# Mutations in a minibinder designed against a Blastocystis HIT domain-containing protein

The target was a HIT domain-containing protein from Blastocystis sp. subtype 1.

Target sequence: MMHPGCAVRAMATGESTLFEKIANKSIPSKLLFEDDVCCAFYDVHPCAPVHFLVVPKKCENLTQLRYMRDDQEALVGHLMHVASKLAIREGLGDGYRIVVNDGKDALQSVFHLHIHVIGGKKCGWPPI

Starting binder sequence: SHLSASELRVNLEIVERLVELARPAVARRRAGLPPITPEEARARGEAAFNGDYTEENYRELLRIADELRRELRAQ

Co-folded model of the target and the binder:
Amino acid sequence: MMHPGCAVRAMATGESTLFEKIANKSIPSKLLFEDDVCCAFYDVHPCAPVHFLVVPKKCENLTQLRYMRDDQEALVGHLMHVASKLAIREGLGDGYRIVVNDGKDALQSVFHLHIHVIGGKKCGWPPI
Amino acid sequence: SHLSASELRVNLEIVERLVELARPAVARRRAGLPPITPEEARARGEAAFNGDYTEENYRELLRIADELRRELRAQ
Repeated sequence: MMHPGCAVRAMATGESTLFEKIANKSIPSKLLFEDDVCCAFYDVHPCAPVHFLVVPKKCENLTQLRYMRDDQEALVGHLMHVASKLAIREGLGDGYRIVVNDGKDALQSVFHLHIHVIGGKKCGWPPI
Repeated sequence: SHLSASELRVNLEIVERLVELARPAVARRRAGLPPITPEEARARGEAAFNGDYTEENYRELLRIADELRRELRAQ
């Protein structure tokens, strides 16, 4: 069965995702961080005083977290580590929240794995 | 493009927001003013806005937005 949505269609055509275009600088954006495998940039619609995304530079199969392969554990662990170091650098030492949205009920809108880092204010509970 | 209308709208919204963030930075550059500092951007509530955008960045963002609008109208 073909996977629904833009992610399946983009993979089938070889078309870059929006976040791949940001990562390779085809779409100009201010990068907060960049290394060989990932980058980070501020969310354009922040929900808190500090709100940024950490993404792998290449989407490949990582349209959603559920499609992570076993050989990508080091990559995703690295994304988490980068997220935590950037959170401290951005002044979130008193706390932050990390969110990964997977699928329709999570309101995922870009099918390229992205880790939200959200902070700079007291968060609410329950989380939704 | 092979993107659905909803995917195109999300992409367009993001690119249009990037245009809005770039516009004041380009206006300052055109006026010969230094870029706003990260501290000034935060004071305005615009953490993503930092004044690093060039004229070429702005024109490219506008071009990408126009392309997305054309694709959306073709849906």

All structures and effects on binding described here were predicted by computer, not measured.

## The binder's central loop and helices 1 and 3

Round 1 introduced A48->P into the binder's central loop, where the alanine lay against target Y42. The modelled interface was essentially unchanged, and the starting design remained the running best. The proline rested on target P49 instead, suggesting that one small nonpolar contact had been traded for another of similar value.

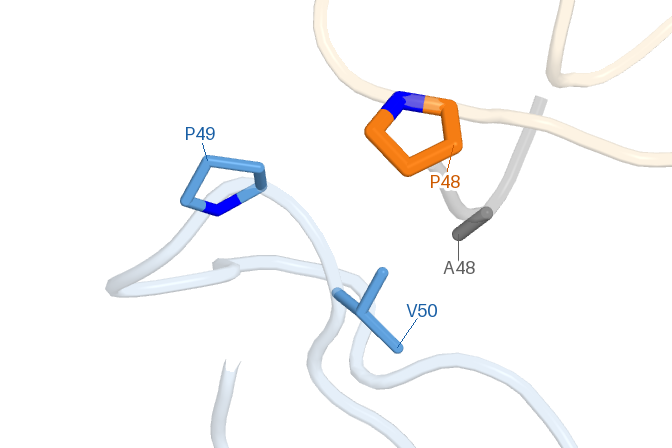
Close-up of A48->P near target P49 and V50, with the old binder laid onto the new pose, the old side chain in gray, the new one in orange and target residues in blue. Each close-up shows one of several predicted models, with close polar atoms joined by dashes; some don't hold up in repeat predictions, and the text doesn't count them.

Round 2 combined V10->L in helix 1 with N57->F in helix 3. The valine had contacted target S109, and the asparagine target P28. The pair was predicted to impair binding severely, and the binder could no longer be placed reliably. Both replacements were larger and may have crowded their sites, but their effects could not be separated.

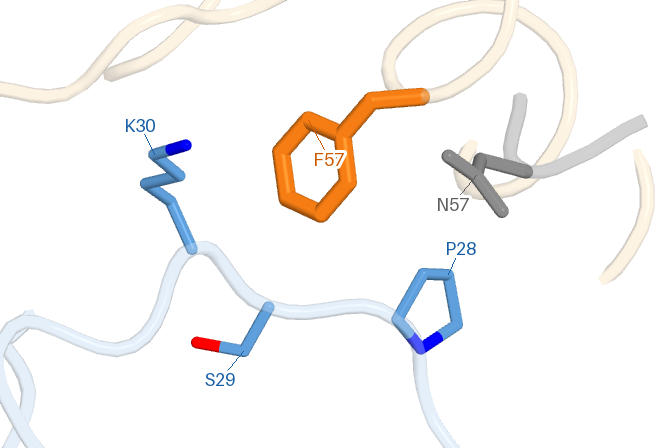
Close-up of N57->F with target P28, S29 and K30.

Round 3 made two mutations in helix 1, E7->K and V15->T. Binder E7 had formed a salt bridge with target R9, while V15 only grazed target L18 and I27. The variant was far inferior by the score, and its position on the target was uncertain. Lysine could have turned an attraction to R9 into repulsion, although the more polar threonine may also have contributed.

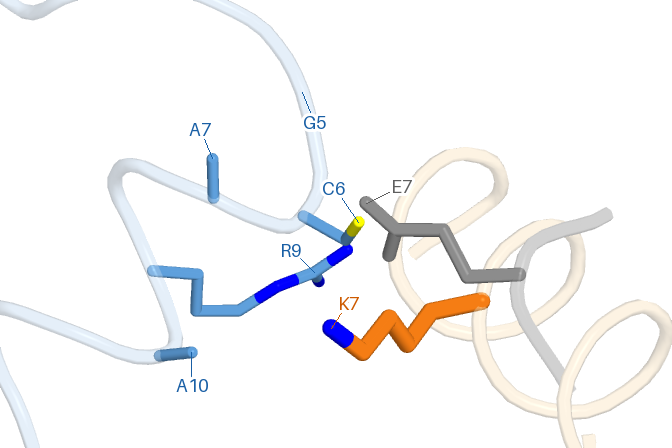
Close-up of E7->K, with the variant laid onto the earlier design's pose, showing target R9 and nearby G5, C6, A7 and A10.

In round 4, L18->Q and L61->E replaced binder leucines that lay against target V44 from helix 1 and target P28 from helix 3, respectively. The modelled interface deteriorated sharply, leaving no dependable binding mode. Burying polar or charged groups against nonpolar surfaces costs them their contact with water, which plausibly counted against either mutation.

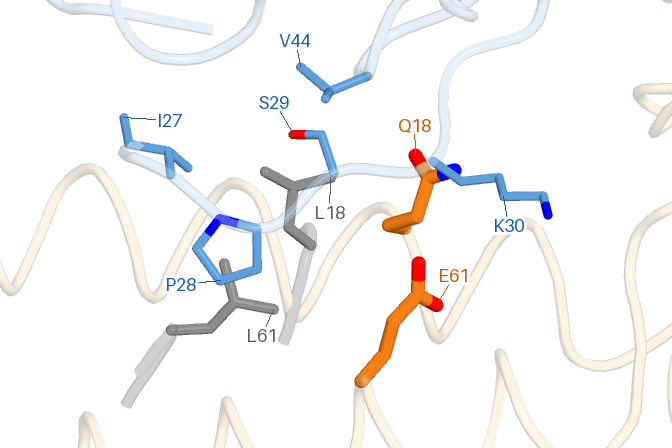
Close-up of L18->Q and L61->E with target I27, P28, S29, K30 and V44.

## The surfaces around target P28 and V44

Round 5 tested L61->M alone, again changing the helix 3 leucine that covered target P28. This variant was expected to be a weaker binder, and no trustworthy placement emerged. Since methionine is also hydrophobic, the result suggested that leucine's branched, less flexible shape mattered, whether for meeting the proline ring or for supporting the binder's fold.

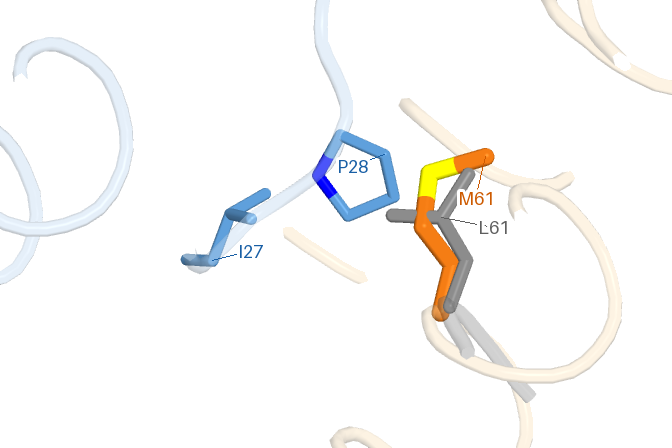
Close-up of L61->M with target I27 and P28.

Round 6 paired L18->K, at the helix 1 contact with target V44, with A47->M, at a loop position that had only brushed target Y42. Together they were predicted to impair binding greatly, and the arrangement of the complex was unresolved. A charge beside V44 was a plausible cause, but the added bulk in the loop could not be ruled out.

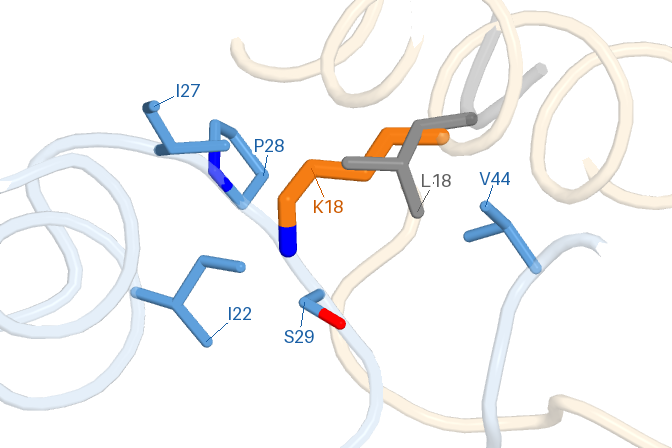
Close-up of L18->K, with the variant laid onto the earlier design's pose, showing target I22, I27, P28, S29 and V44.

The mutations in round 7 were E13->D and L61->Q. In helix 1, E13 had leaned on target H45 and hydrogen-bonded to it, while L61 had covered target P28. By the score, the variant was much inferior, with no reliable pose. The shorter aspartate may have fallen short of the histidine, and glutamine would have been a poor substitute for leucine's nonpolar surface.

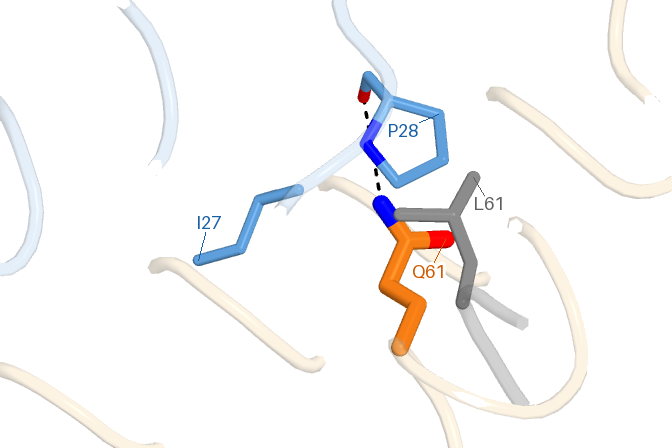
Close-up of L61->Q with target I27 and P28.

Round 8 introduced G45->A at a binder loop position that had no persistent contact with the target. The modelled interface deteriorated. The added methyl group made only a glancing contact with target P49, which did not explain the loss. The loop may have needed a backbone conformation that glycine adopts more easily than alanine.

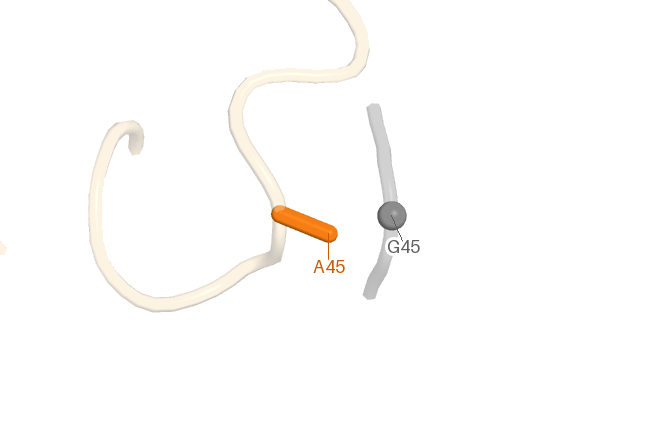
Close-up of G45->A, with no target residue near enough to be drawn.

Round 9 combined R17->L with E60->Q. From helix 1, R17 had lain along target V44 and H45 and hydrogen-bonded to the backbone of V44, while E60 in helix 3 had touched target P28. The variant was expected to be a far weaker binder and could not be positioned with confidence. Leucine's side chain cannot form that hydrogen bond, making it the likelier cause, though the loss of charge at position 60 was not tested separately.

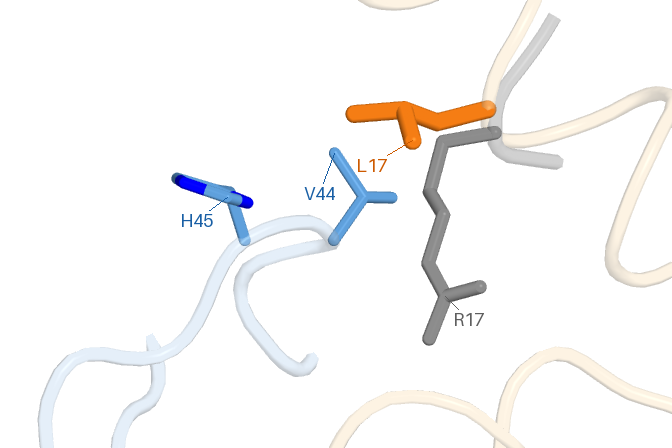
Close-up of R17->L with target V44 and H45.

## Helix 1 and the binder's loops

In round 10, L18->F put an aromatic ring in place of the binder leucine that touched target V44. The mutation was predicted to impair binding. The phenylalanine kept that contact and also reached target I22, I27 and S29, but the binder shifted. Binder A48 gained a backbone-to-backbone hydrogen bond with target K30, while binder N11 lost contact with target L18. The wider contacts of the ring apparently did not make up for the repositioning.

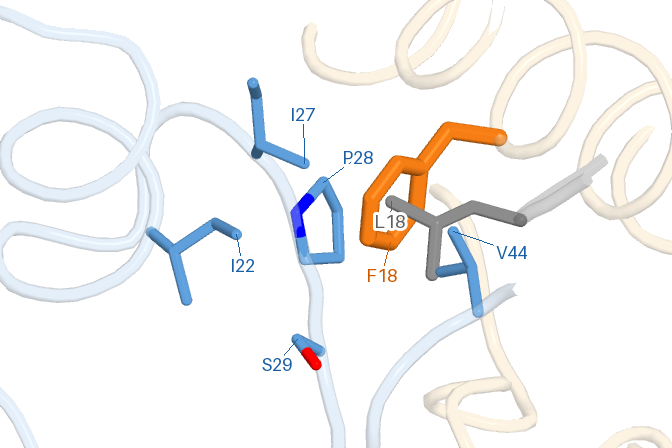
Close-up of L18->F with target I22, I27, P28, S29 and V44.

Round 11 made V10->P and R17->Q in helix 1, altering the contact with target S109 and the arginine that engaged target V44 and H45. The modelled interface deteriorated greatly, and no credible placement remained. Proline tends to break a helix, and glutamine has less reach than arginine, so either could have been responsible.

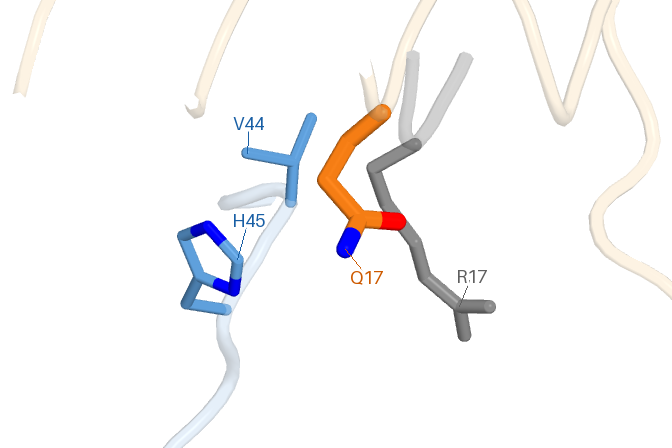
Close-up of R17->Q with target V44 and H45.

Round 12 tested A48->T at the binder's loop contact with target Y42. The variant was about level with the running best by the score and was not retained. Threonine preserved the Y42 contact and added one with target P46. Together with the earlier proline result, this suggested a position that accepted various compact side chains without benefiting from them.

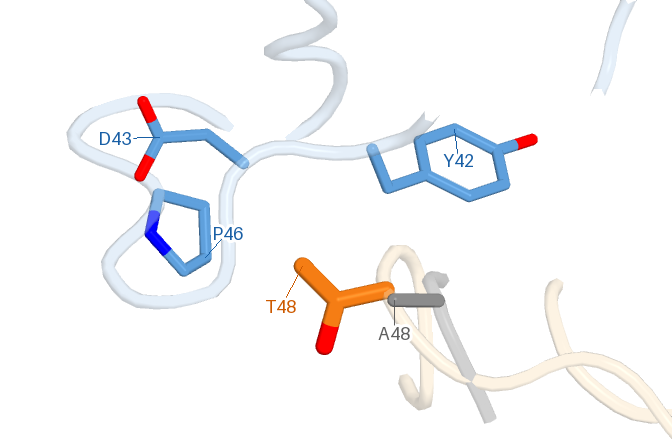
Close-up of A48->T with target Y42, D43 and P46.

Round 13 changed two binder loop residues through H2->Y and Y53->D. H2 had rested on target T13 and formed a backbone hydrogen bond to target R9, whereas Y53 had only skimmed target P28, S29 and K30. The pair was predicted to impair binding heavily, and the pose was uncertain. Tyrosine might have fitted poorly near T13, or losing the ring at position 53 might have unsettled the loop, but the contacts did not establish a cause.

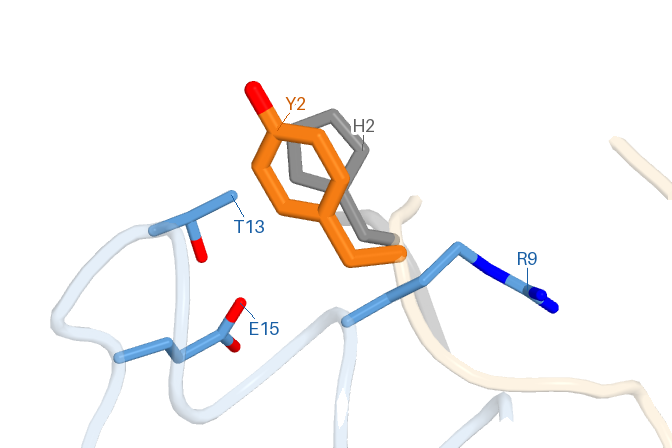
Close-up of H2->Y with target R9, T13 and E15.

## The target's Y42–H45 stretch and P28 loop

Round 14 combined F49->Q in the central loop with N57->Q in helix 3. Binder F49 had made no lasting target contact, and N57 had lain against target P28. The modelled interface improved greatly, and the variant became the running best, carrying both mutations forward.

Q57 still contacted P28, and Q49 lightly touched target Y42. Elsewhere, binder H2 gained a backbone hydrogen bond to target E15, binder L3 settled against the same glutamate, and binder P38 in helix 2 met target Y42. These scattered gains suggested that the binder as a whole sat better, but neither mutation could be credited individually.

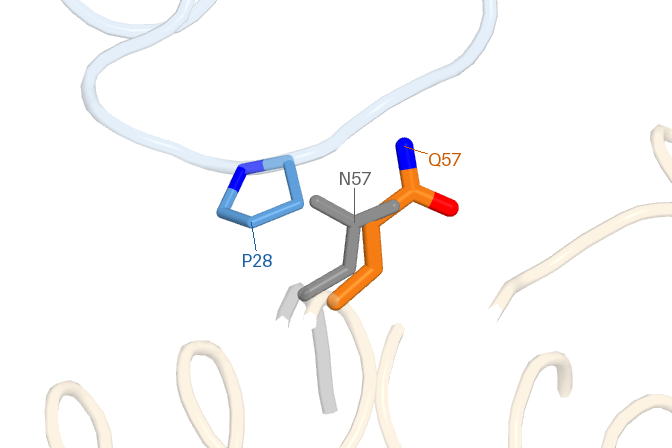
Close-up of N57->Q with target P28.

Round 15 introduced R17->Y and A47->G into this running best. Binder R17 still contacted target V44 and H45 and hydrogen-bonded to the V44 backbone, and binder A47 now nestled against target P46 and P49. The variant was far inferior by the score, with no well-defined pose. A rigid ring probably could not reproduce arginine's interactions, while glycine removed the methyl group facing the prolines and may have loosened the loop.

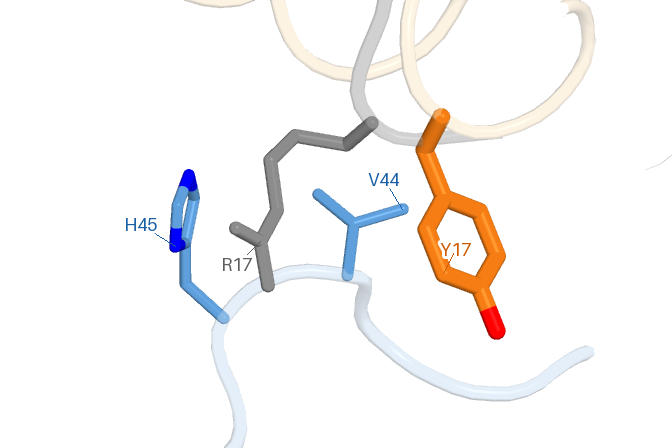
Close-up of R17->Y with target V44 and H45.

In round 16, L18->Y replaced the helix 1 leucine that lay against target V44. The variant was expected to be a stronger binder and became the running best, now with Y18, Q49 and Q57. The tyrosine contacted target I22, S29 and V44 and hydrogen-bonded to S29, and binder Q49 gained a hydrogen bond to the backbone of target D43.

A ring with a polar tip plausibly suited this nonpolar patch bordered by a serine. The hydroxyl could explain why tyrosine fared better than phenylalanine, but phenylalanine had been tested without Q49 and Q57, so the comparison was not direct.

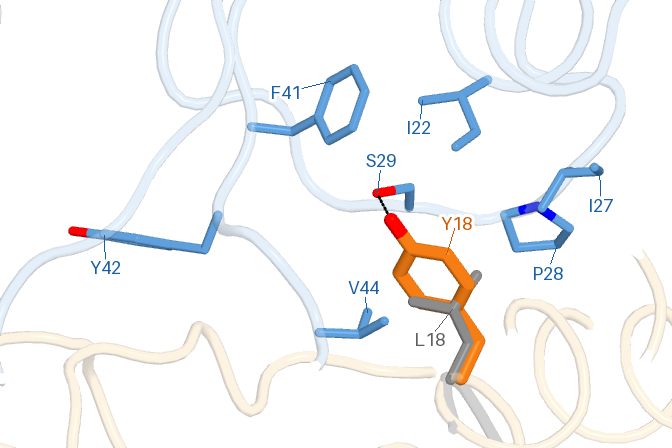
Close-up of L18->Y with target I22, I27, P28, S29, F41, Y42 and V44.

## The contacts at target S109 and P46–P49

Round 17 paired S4->T, at an N-terminal loop position with no stable target contact, with V10->T, at the helix 1 contact with target S109. The modelled interface deteriorated markedly. T10 still touched S109, T4 grazed target R9, and binder E7 regained its salt bridge with R9. However, binder P38, R42 and A47 lost their contacts with target Y42, V50 and P46, respectively, suggesting that helix 2 and the following loop had eased away.

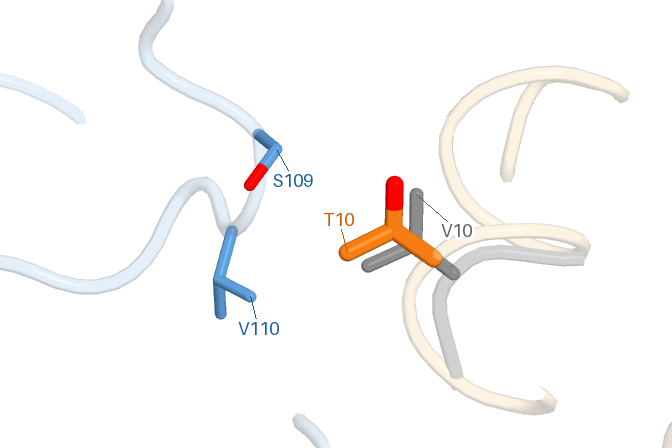
Close-up of V10->T in the double mutant, with target S109 and V110.

Round 18 applied V10->T alone to the running best, at the same valine beside target S109. This too was predicted to impair binding severely. The threonine stayed against S109, yet binder P38, R42 and A47 lost the same contacts, so S4->T was not needed for the damage. Threonine resembles valine in shape but swaps a methyl group for a hydroxyl, which pointed to a need for a nonpolar side chain here. The local contacts did not explain the distant losses.

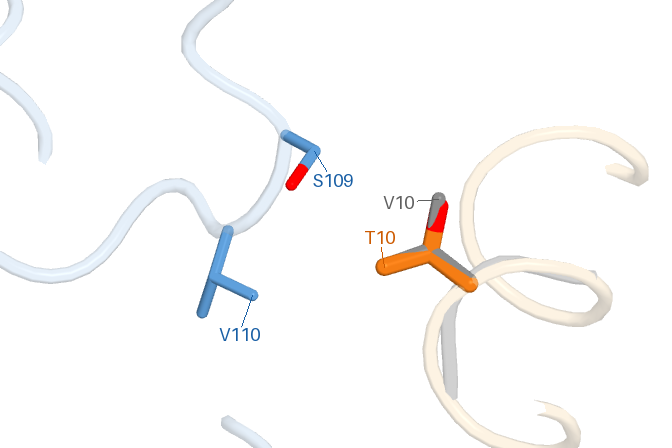
Close-up of V10->T alone, with target S109 and V110.

Round 19 introduced A47->F at the binder loop alanine that sat against target P46 and P49. The variant was inferior by the score and was not retained. The phenylalanine touched both prolines as well as target A48. Although aromatic rings often stack well on proline, this one may have been too bulky for the loop to sit comfortably.

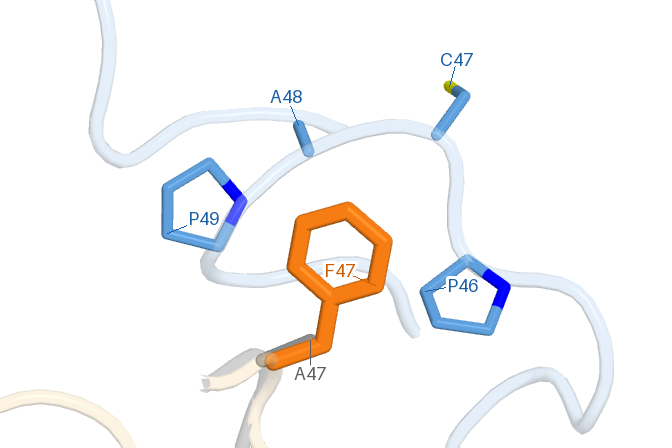
Close-up of A47->F with target P46, C47, A48 and P49.

## The overall best design

The best design came from round 16 and differed from the start by L18->Y, F49->Q and N57->Q. It was far superior to the starting design by the score, and its interface was predicted with confidence.

Final binder sequence: SHLSASELRVNLEIVERYVELARPAVARRRAGLPPITPEEARARGEAAQNGDYTEEQYRELLRIADELRRELRAQ

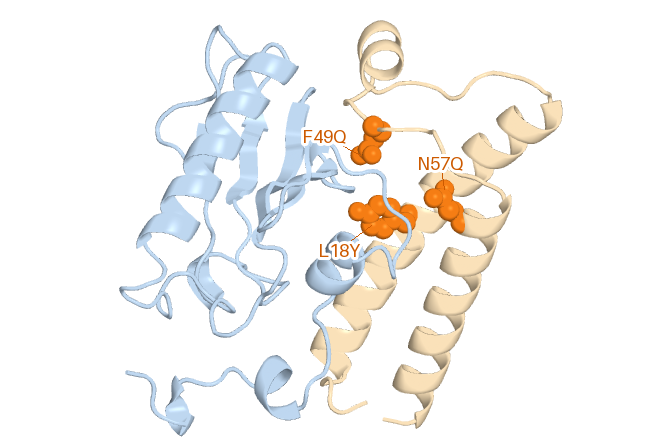
The whole final complex, with the target in pale blue, the binder in pale orange and the side chains that differ from the start as orange spheres.

## What the predictions favored against this target

Helix 1 carried much of the interface. The predictions favored a small nonpolar valine at binder position 10 against target S109, glutamate at 13 hydrogen-bonding to target H45, and arginine at 17 reaching the backbone of target V44. At 18 they favored tyrosine, covering target I22 and V44 while hydrogen-bonding to target S29. Binder N11 and I14 rested on target L18, and the binder's N-terminus engaged target T13 and E15.

In helix 3, leucine was preferred at 61 against target P28, alongside binder Q57 and E60, with binder I64 on target I27. In the central loop, the predictions favored glycine at 45 and alanine at 47, while 48 tolerated alanine, proline or threonine. Glutamines at 49 and 57 were favored as a pair, with Q49 ultimately hydrogen-bonding to the backbone of target D43. Binder P38 and R42 in helix 2 added contacts with target Y42 and V50.

The clearest things to avoid were threonine at binder position 10, methionine at 61, alanine at 45 and phenylalanine at 47 or, at least in the starting design, at 18. Replacing R17, shortening E13, or putting glutamine or a charged residue at 18 or 61 also appeared unfavorable, though only in paired mutations. Touching more target residues did not by itself improve predicted binding, and the favored side chains seemed to be those that matched the local chemistry while leaving the rest of the binder well seated.